# Antibody variants against glycine cleavage system H protein

Target, glycine cleavage system H protein: MNHPSELKYATTHEWVRIEGDLIVTGISDHAQDALGDLVYVEVPEVGSHMTAGTQAGVVESVKTASDIHAPVSGTVVEVNTALEDDPDFINDEPYGKGWIYKMKPDNIADVDQLLSNTDYEAGL

Starting antibody Fv, numbered sequentially along each chain: VH: QVQLVQSGAEVKKPGASVKVSCKAFGYTFTNYGIHWVRQAPGQGLEWVGWIIPKKGTTRYAQKFQGRVTMTRDTSISTAYMELSRLRSDDTAVYYCARAASKWLNRTAAYWGQGTMVTVSS VL: DIQMTQSPSSVSASVGDRVTIACQASQSVRNYLNWYQQRPGKAPQLLIYKASSLASGVPSRFSGSGSGTDFTLTINSLQPEDFATYYCQQTLDTPLTFGGGTKLEIK

Structure prediction before any mutation:
């Protein structure tokens, strides 16, 4: 399992990367491995406001379906439209092509309260 | 219009194998999951498994694991279900069914006509 | 495996009646619940998906409700073509298990 130290993680298995005043988020390598091959991703709507911990979307595998949660409060500014045809990018490159959406956080400092990779792995 | 046409009825002895085909018409075969569901005479519906034709990824109900194999041939838009080591309680109508949409893979909506498989000595 | 329990196993009703059929899951399936109609000798037909969404071409007299573990199919003003067997199915976790069915018979 690969959980990069430069990222932050939610207990619900979302990862967060800071890009300027935005964040990029997806699901961790642990989460994609546990789900197995993905067949569908429901992304959030661009422009919608999310409250931390609420449902932002859905990932579906051949085994089950699981909610994606907003890691912090903010507004969705971009979604990964490539996942419509190629949801397996999440399996193959969870931190690269498997990014799911970007948001402008209400408060970027909220990212500092998310888990480090070591704390995230300790809770697995 | 979407149509699934299944192979004809089969009579098999215990211990044999059967391979049921499901040919798809009227849509892009690789965009939609295919479910397999069976129904023993006078009984309810039982989910056997499914296949995602784009990559051939499968998932089977545990009771069939090790005896069922689902495959597809994308060049002829056809899905297959093979069940081995047949027993008399495998006697059933076997249905293939396509997902409702490419975003609703877990919902079977377009059903084939069914294939009766009878297992008797 | 998630077990699906339907009740009643059969019901007799008249044309014009309102009928409800219950489906209970052994654990939460959120809204991942479908309803099917099956006429004798025919393949099943999808009626309701995602607990309450009506499938294309299905008359509005059919409706679904519930979430989590408890679900209901309602048929308002029964028509002659509605006498069939009805199945619920959870679609959250494989195996995508069906209920045992409810046979709706003419009174």
């Amino acid at each position: 399992m690969n959980h990069p130290s430069e990222l932050k993680y939610a207990t619900t298995h979302e990862w967060v990367r800071i890009e300027g005043d935005l964040i990029v988020t997806g699901i961790s390598d642990h989460a994609q491995d546990a789900l197995g091959d993905l067949v569908y991703v429901e992304v959030p709507e661009v422009g919608s406001h999310m409250t931390a911990g609420t449902q932002a979307g859905v990932v579906e595998s051949v085994k089950t379906a699981s909610d994606i949660h907003a890691p912090v409060s903010g507004t969705v500014v971009e979604v990964n439209t490539a996942l419509e045809d190629d949801p397996d990018f999440i399996n193959d490159e969870p931190y690269g092509k498997g990014w799911i959406y970007k948001m402008k956080p209400d408060n970027i400092a909220d990212v500092d309260q998310l888990l480090s990779n070591t704390d995230y792995e300790a809770g697995l | 219009q979407v149509q699934l046409v299944q192979s004809g009825a089969e009579v098999k002895k215990p211990g044999a194998s059967v391979k049921v085909s499901c040919k798809a018409f009227g849509y892009t075969f690789t965009n939609y999951g295919i479910h397999w569901v069976r129904q023993a005479p006078g009984q309810g519906l039982e989910w056997v498994g499914w296949i995602i034709p784009k990559k051939g990824t499968t998932r089977y109900a545990q009771k069939f694991q090790g005896r069922v194999t689902m495959t597809r041939d994308t060049s002829i838009s056809t899905a297959y279900m093979e069940l081995s080591r047949l027993r008399s309680d495998d006697t059933a109508v076997y249905y293939c069914a396509r997902a409702a949409s490419k975003w609703l893979n877990r919902t079977a909506a377009y059903w084939g006509q069914g294939t009766m498989v009878t297992v008797s000595s | 495996d998630i077990q699906m329990t339907q009740s009643p196993s059969s019901v007799s009703a008249s044309v014009g009646d309102r009928v409800t059929i219950a489906c209970q899951a052994s654990q939460s399936v959120r809204n991942y619940l479908n309803w099917y109609q099956q006429r004798p000798g025919k393949a099943p037909q999808l009626l309701i998906y995602k607990a309450s969404s009506l499938a294309s071409g299905v008359p509005s007299r059919f409706s679904g409700s519930g979430s989590g573990t408890d679900f209901t199919l309602t048929i308002n003003s029964l028509q002659p073509e509605d006498f069939a067997t009805y199945y619920c199915q959870q679609t959250l976790d494989t195996p995508l298990t069906f209920g045992g069915g409810t046979k709706l018979e003419i009174k």

All structures and binding effects here are model predictions, so experiments might show something different.

## Heavy-chain Arg106 to Phe and light-chain Asp93 to Ile

If these mutations were the only differences from the starting design, would binding remain the same?

Result: No, predicted binding falls sharply. In CDR-H3, Arg106 lies against target Glu60 and Thr64 and hydrogen-bonds to the backbone of target Ser61 and Lys63. In CDR-L3, Asp93 hydrogen-bonds to target Thr64. Neither new side chain can form such bonds, but the variant cannot be placed reliably, and neither mutation can be blamed alone. The starting design remains the parent, the best design so far.

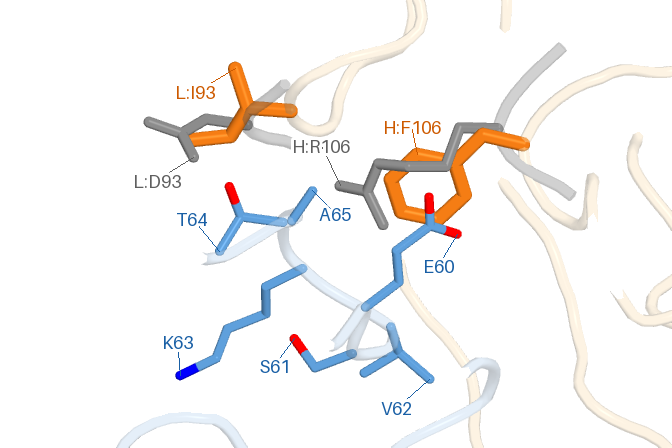
Heavy-chain Arg106 to Phe and light-chain Asp93 to Ile beside target Glu60 through Ala65, with old side chains gray, new ones orange and target residues blue. Here and below, any dashes link polar atoms that lie close in one sampled model; a bond that most other predictions lack is treated as absent in the text.

## Light-chain Thr94 to Tyr

True or false: with light-chain Thr94 to Tyr, the antibody no longer binds as well as the parent?

Result: True, it is predicted to bind far less well. This CDR-L3 threonine rests against target Lys63 and hydrogen-bonds to its backbone. With the main chains so close, a large ring probably lacks room, although there is no dependable model of the variant complex. Thr94 stays.

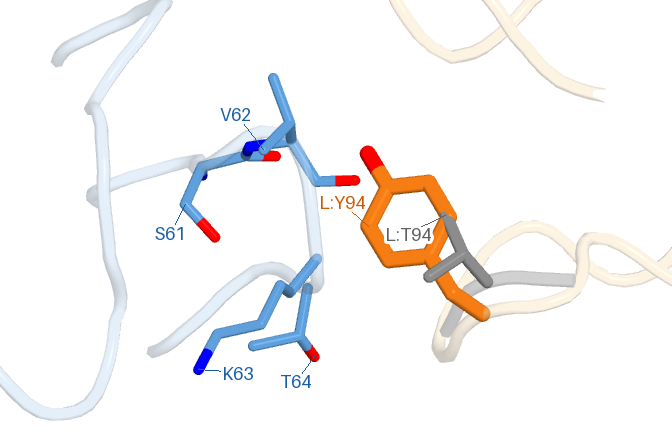
Light-chain Thr94 to Tyr, overlaid on the parent's pose, near target Ser61 through Thr64.

## Heavy-chain Lys55 to Ile

How would you characterise the effect of heavy-chain Lys55 to Ile on binding?

Result: Unfavourable, as predicted binding suffers. Lys55 in CDR-H2 forms a salt bridge with target Asp88, whereas Ile touches target Asp37 instead. A new bridge from heavy-chain Lys54 to target Asp86 does not make up the difference. This acidic patch seems to prefer a positive side chain, and Lys55 is kept.

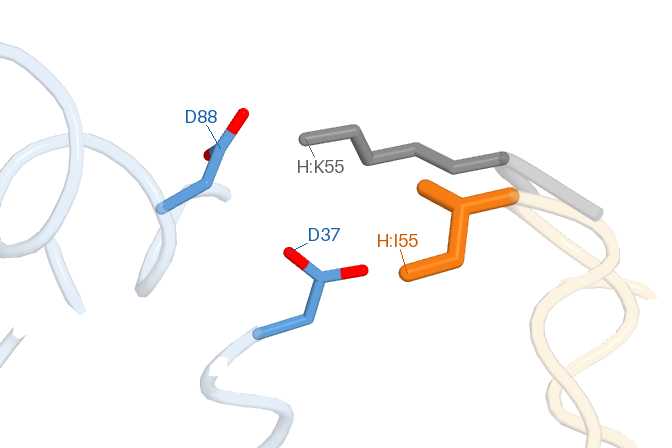
Heavy-chain Lys55 to Ile with target Asp37 and Asp88.

## Heavy-chain Trp103 to Lys

How does heavy-chain Trp103 to Lys look for binding?

Result: Promising, as predicted binding improves. Trp103 in CDR-H3 contacts target Tyr40 and Glu84, while Lys keeps only the Tyr40 contact. Heavy-chain Lys54 also gains a salt bridge to target Asp86, and heavy-chain Lys55 settles against target Asp88. Removing the bulky ring may let the loops seat better. This variant becomes the parent.

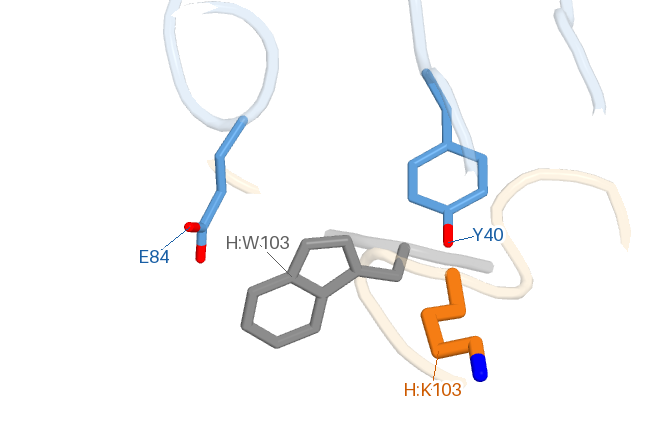
Heavy-chain Trp103 to Lys with target Tyr40 and Glu84.

## Heavy-chain Ile52 to Asn and Lys103 to Trp

Do these mutations improve complementarity at the interface?

Result: No, modelled binding worsens greatly. In the parent, Ile52 of CDR-H2 makes hydrophobic contact with target Val39, and heavy-chain Lys103 meets target Tyr40. The variant has no trustworthy binding orientation. Restoring Trp undoes the previous gain, and polar Asn may suit the valine poorly, though its share of the loss is unknown. Both mutations are dropped.

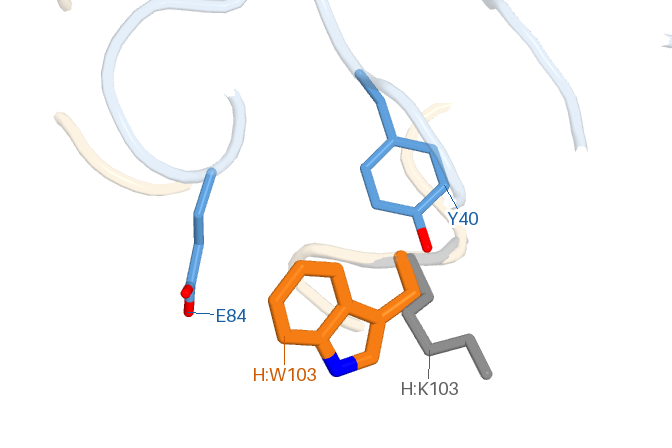
Heavy-chain Lys103 to Trp, overlaid on the parent's pose, with target Tyr40 and Glu84.

## Heavy-chain Thr107 to Val and light-chain Leu96 to Phe

Does this pair confer improved recognition of the target?

Result: Yes, predicted recognition improves. Neither position, in CDR-H3 and CDR-L3 respectively, touches the target consistently before or after. Nearby, light-chain Tyr32 gains a hydrogen bond to target Glu60, and heavy-chain Arg106 switches a hydrogen bond from the backbone of target Lys63 to that of Thr64. Light-chain Leu92 and Thr94 each lose a hydrogen bond, to target Thr64 and Lys63 respectively.

These exchanges do not clearly explain the gain, which may come from packing within the antibody. Both mutations pass into the new parent.

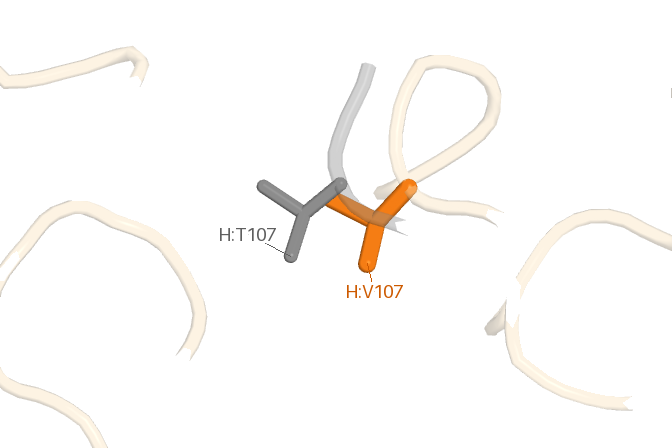
Heavy-chain Thr107 to Val, with no target residue near enough to draw.

## Heavy-chain Trp50 to Gln and light-chain Arg30 to Tyr

If only these mutations separated a variant from the parent, would binding remain the same?

Result: Yes, it is predicted to stay about the same. Trp50 in CDR-H2 lies against target Val62 and hydrogen-bonds to its backbone, while Arg30 in CDR-L1 forms a salt bridge with target Asp67. Neither replacement holds a lasting contact.

The antibody shifts, however. Heavy-chain Ile52 trades target Val62 for Tyr40, and heavy-chain Lys54 moves its salt bridge from target Asp86 to Asp85. This rearrangement may offset the losses. The parent is retained.

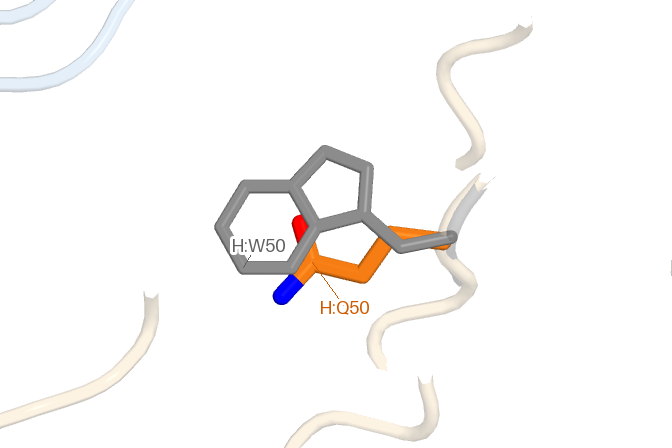
Heavy-chain Trp50 to Gln, with the parent overlaid on the new pose and no target residue near enough to draw.

## Light-chain Thr94 to Tyr in the current parent

True or false: with light-chain Phe96 now nearby, Thr94 to Tyr leaves the antibody binding less well than the parent?

Result: True, computed binding is much weaker. Thr94 still sits against target Lys63, backbone bonded to backbone, and the Tyr variant again cannot be positioned with confidence. The same result in two backgrounds supports the idea that space here is tight. The mutation is discarded.

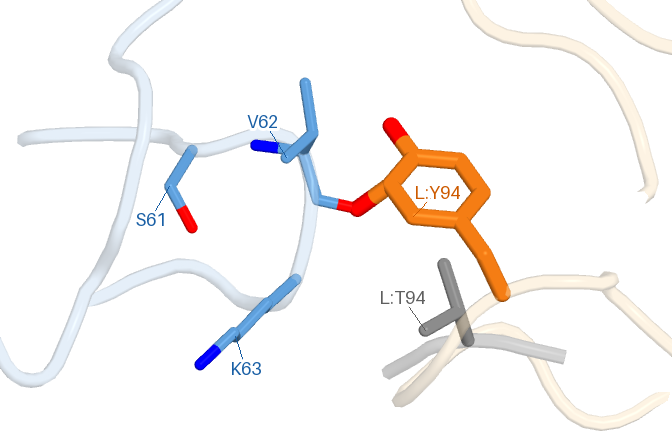
Light-chain Thr94 to Tyr with target Ser61, Val62 and Lys63.

## Heavy-chain Arg59 to Lys and Arg106 to Ser

How would you characterise the effect of this pair on binding?

Result: Unfavourable, with weaker binding predicted. In CDR-H2, Lys59 keeps the contact with target Lys63 without the close approach of like charges seen with Arg. In CDR-H3, little Ser106 loses the packing against target Glu60 and Thr64, along with the hydrogen bonds to the target backbone. Light-chain Leu92 and Thr94 gain bonds to that backbone. The lost packing is a plausible cause, but Lys59 may contribute. The parent stands.

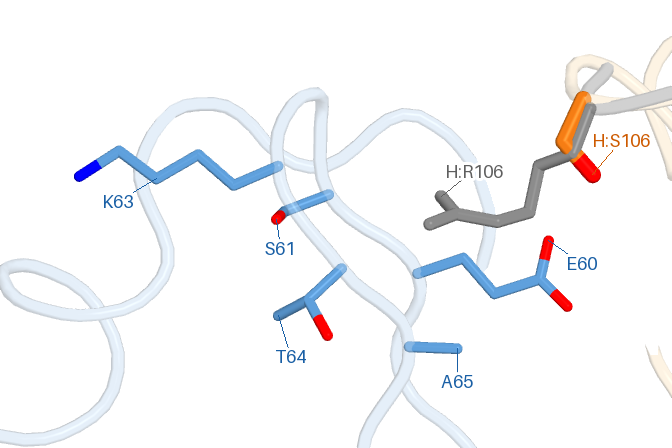
Heavy-chain Arg106 to Ser with target Glu60, Ser61, Lys63, Thr64 and Ala65.

## Heavy-chain Arg59 to Lys and Lys103 to Leu

How do these mutations look for binding?

Result: Poor, as predicted binding deteriorates. Heavy-chain Lys59 still meets target Lys63, and heavy-chain Leu103 still meets target Tyr40, so the local contacts explain little. Elsewhere, light-chain Tyr32 loses its hydrogen bond to target Glu60. Both variants carrying Lys59 fare worse, which casts suspicion on it without isolating it. Neither mutation is kept.

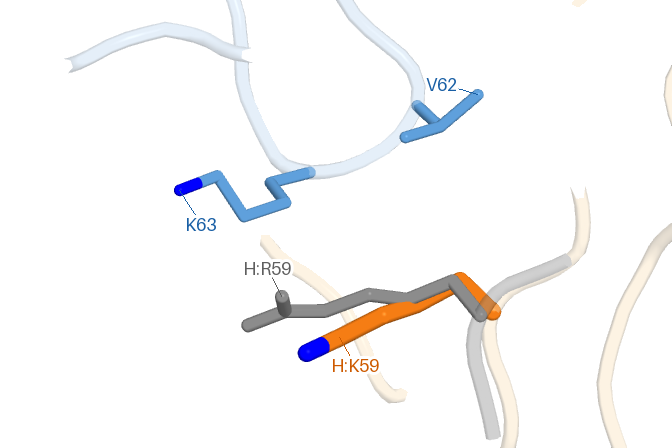
Heavy-chain Arg59 to Lys with target Val62 and Lys63.

## Heavy-chain Arg59 to Trp

Does heavy-chain Arg59 to Trp improve complementarity at the interface?

Result: No, modelled binding is essentially unchanged. Trp removes the positive charge beside target Lys63 and lies across target Val62 and Lys63. Light-chain Thr94 gains a hydrogen bond to the target backbone while heavy-chain Arg106 loses one. The position seems to tolerate a large ring, but relieving the charge repulsion brings no net benefit. Arg59 stays.

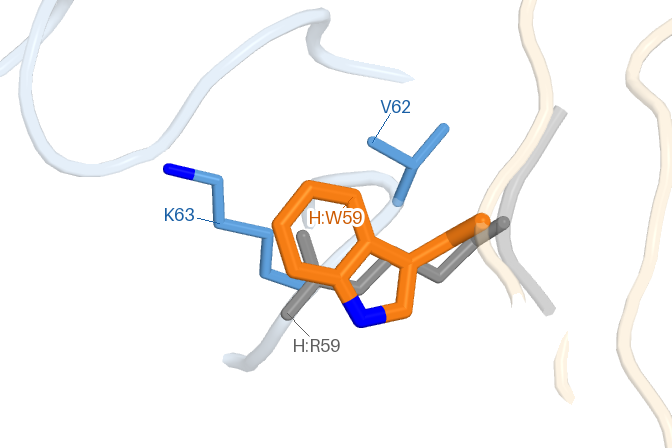
Heavy-chain Arg59 to Trp with target Val62 and Lys63.

## Light-chain Tyr32 to Arg and Leu92 to Arg

Do these arginines confer improved recognition of the target?

Result: No, predicted recognition is far worse. Tyr32 in CDR-L1 hydrogen-bonds to target Glu60 and rests on target Ala65, whereas Arg32 forms a salt bridge with Glu60. Leu92 in CDR-L3 only grazes the target, whereas Arg92 bonds through its backbone to target Thr64 and Ala65. Heavy-chain Arg106 also gains a bridge to target Glu60.

These apparently helpful contacts do not account for the loss. Crowding positive charges together and stripping away their water may cost more than the bridges return. The parent is unchanged.

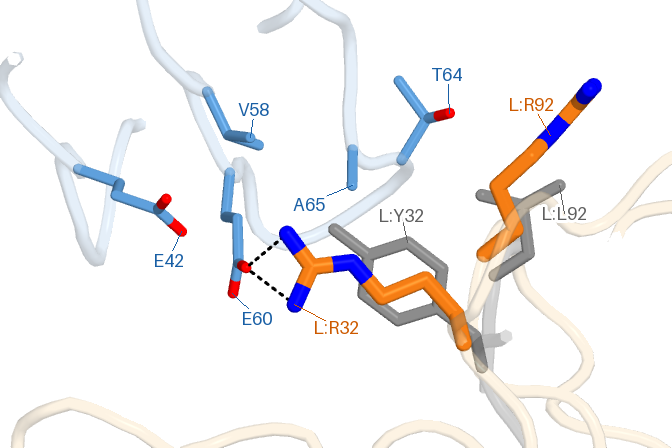
Light-chain Tyr32 to Arg and Leu92 to Arg with target Glu42, Val58, Glu60, Thr64 and Ala65.

## Heavy-chain Trp50 to Tyr and light-chain Arg30 to Ile

If these were the only differences from the parent, would binding remain the same?

Result: No, it is expected to decrease greatly. Heavy-chain Tyr50 preserves the packing and hydrogen bond with target Val62, but light-chain Ile30 gives up the salt bridge to target Asp67. Heavy-chain Ile52 also loses touch with target Val62. Since the earlier Gln50 and Tyr30 variant loses these contacts without penalty, they do not fully explain the drop. Neither mutation goes forward.

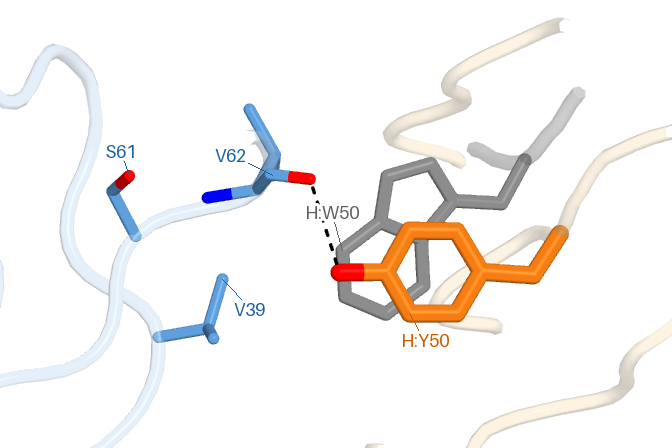
Heavy-chain Trp50 to Tyr with target Val39, Ser61 and Val62.

## Heavy-chain Lys103 to Val

True or false: with heavy-chain Lys103 to Val, the antibody no longer binds as well as the parent?

Result: False, it is predicted to bind about as well. Like Lys, Val contacts target Tyr40. Light-chain Leu92 and Thr94 gain hydrogen bonds to the target backbone, and heavy-chain Arg106 loses one. Positive charge appears unnecessary here, suggesting that the earlier gain comes from removing Trp. The parent keeps Lys103.

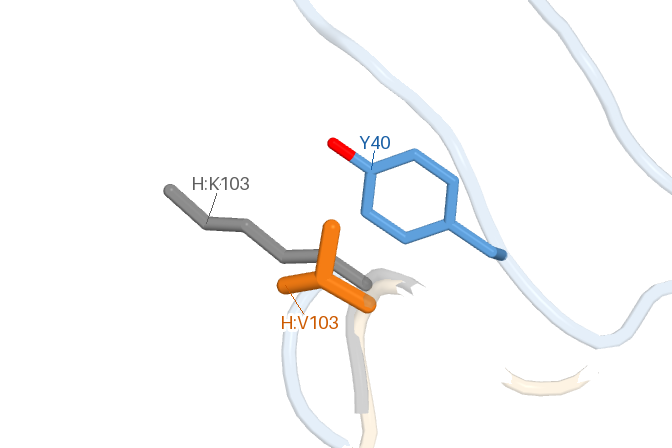
Heavy-chain Lys103 to Val with target Tyr40.

## Heavy-chain Arg106 to Tyr and light-chain Tyr32 to Ile

How would you characterise the effect of these mutations on binding?

Result: Unfavourable, as computed binding weakens. Heavy-chain Tyr106 covers target Glu60, Ser61, Thr64 and Ala65 and hydrogen-bonds to the backbone there. Light-chain Ile32, however, loses the hydrogen bond to target Glu60 and only brushes Ala65. Losing Tyr32 may outweigh a well-fitting ring in CDR-H3, though the effects are not separated. The parent is retained.

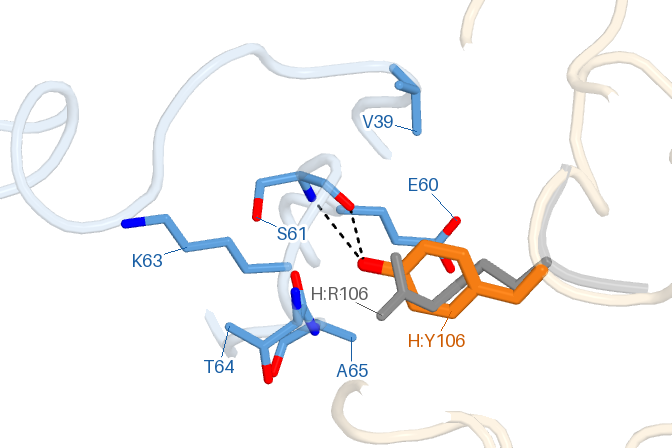
Heavy-chain Arg106 to Tyr with target Val39, Glu60, Ser61, Lys63, Thr64 and Ala65.

## Heavy-chain Asn105 to Gln and Arg106 to Phe

How does this CDR-H3 pair look for binding?

Result: Promising, with stronger binding predicted. Asn105 hardly reaches target Val39, while the longer Gln presses against it. Phe106 gives up the arginine's hydrogen bonds but spreads over target Glu60, Ser61, Thr64 and Ala65. Heavy-chain Trp50 also gains contact with target Val39, and heavy-chain Lys55 adds a salt bridge to target Asp92.

Broader packing may explain the gain, which belongs to the pair. Phe106 is evidently acceptable here, so the first variant's loss may reflect light-chain Ile93 or the different background. Both mutations are kept.

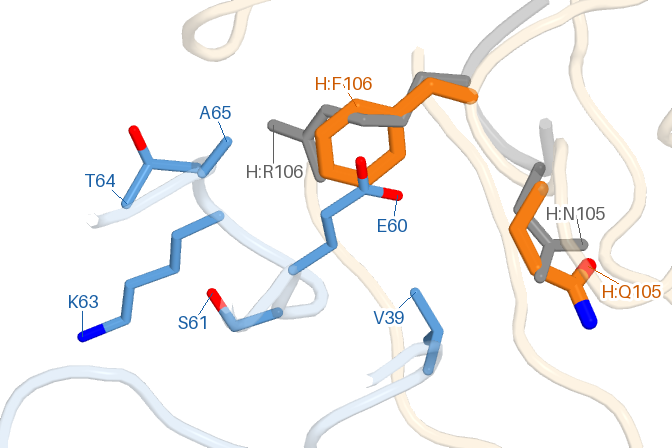
Heavy-chain Arg106 to Phe and Asn105 to Gln with target Val39, Glu60, Ser61, Lys63, Thr64 and Ala65.

## The final design

This last variant is the best overall, with a confidently modelled interface and far better predicted binding than the start. It carries heavy-chain Trp103 to Lys, Asn105 to Gln, Arg106 to Phe and Thr107 to Val, plus light-chain Leu96 to Phe.

Final sequence: VH: QVQLVQSGAEVKKPGASVKVSCKAFGYTFTNYGIHWVRQAPGQGLEWVGWIIPKKGTTRYAQKFQGRVTMTRDTSISTAYMELSRLRSDDTAVYYCARAASKKLQFVAAYWGQGTMVTVSS VL: DIQMTQSPSSVSASVGDRVTIACQASQSVRNYLNWYQQRPGKAPQLLIYKASSLASGVPSRFSGSGSGTDFTLTINSLQPEDFATYYCQQTLDTPFTFGGGTKLEIK

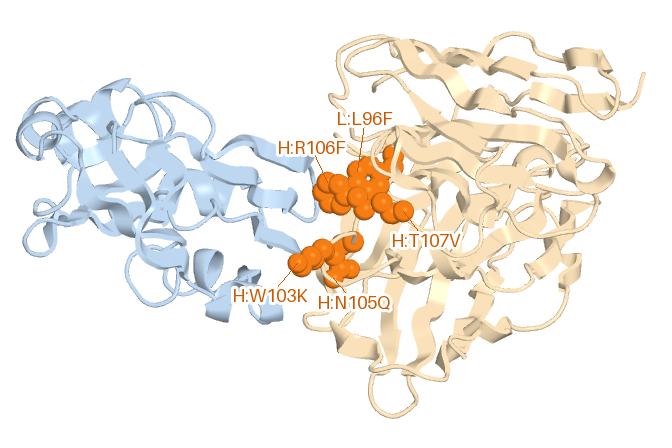
The whole final complex, with the target pale blue, the antibody pale orange and side chains that differ from the start as orange spheres.

## What this target wants from a binder

The predictions favour close coverage of target Glu60 through Ala65. Aromatic rings at heavy-chain 106 and light-chain 32 supply packing, while the small, polar light-chain Asp93 and Thr94 supply hydrogen bonds. Away from direct contact, the hydrophobic pair of heavy-chain Val107 and light-chain Phe96 is favoured.

Around target Val39 and Val62, the favoured design uses heavy-chain Trp50, Ile52 and Gln105, with Arg or Trp acceptable at heavy-chain 59. Target Tyr40 is served about equally by Lys or Val at heavy-chain 103. The acidic patch around target Asp88 favours positive charge, supplied by heavy-chain Lys55 alongside Lys54.

The predictions argue directly against Tyr at light-chain 94, Ile at heavy-chain 55 and Trp at heavy-chain 103. Paired mutations also suggest caution about replacing light-chain Tyr32 or Asp93, clustering arginines near target Glu60, or using heavy-chain Asn52, Lys59 or Ser106. The same goes for combining heavy-chain Tyr50 with light-chain Ile30. Extra hydrogen bonds and salt bridges do not by themselves ensure better predicted binding.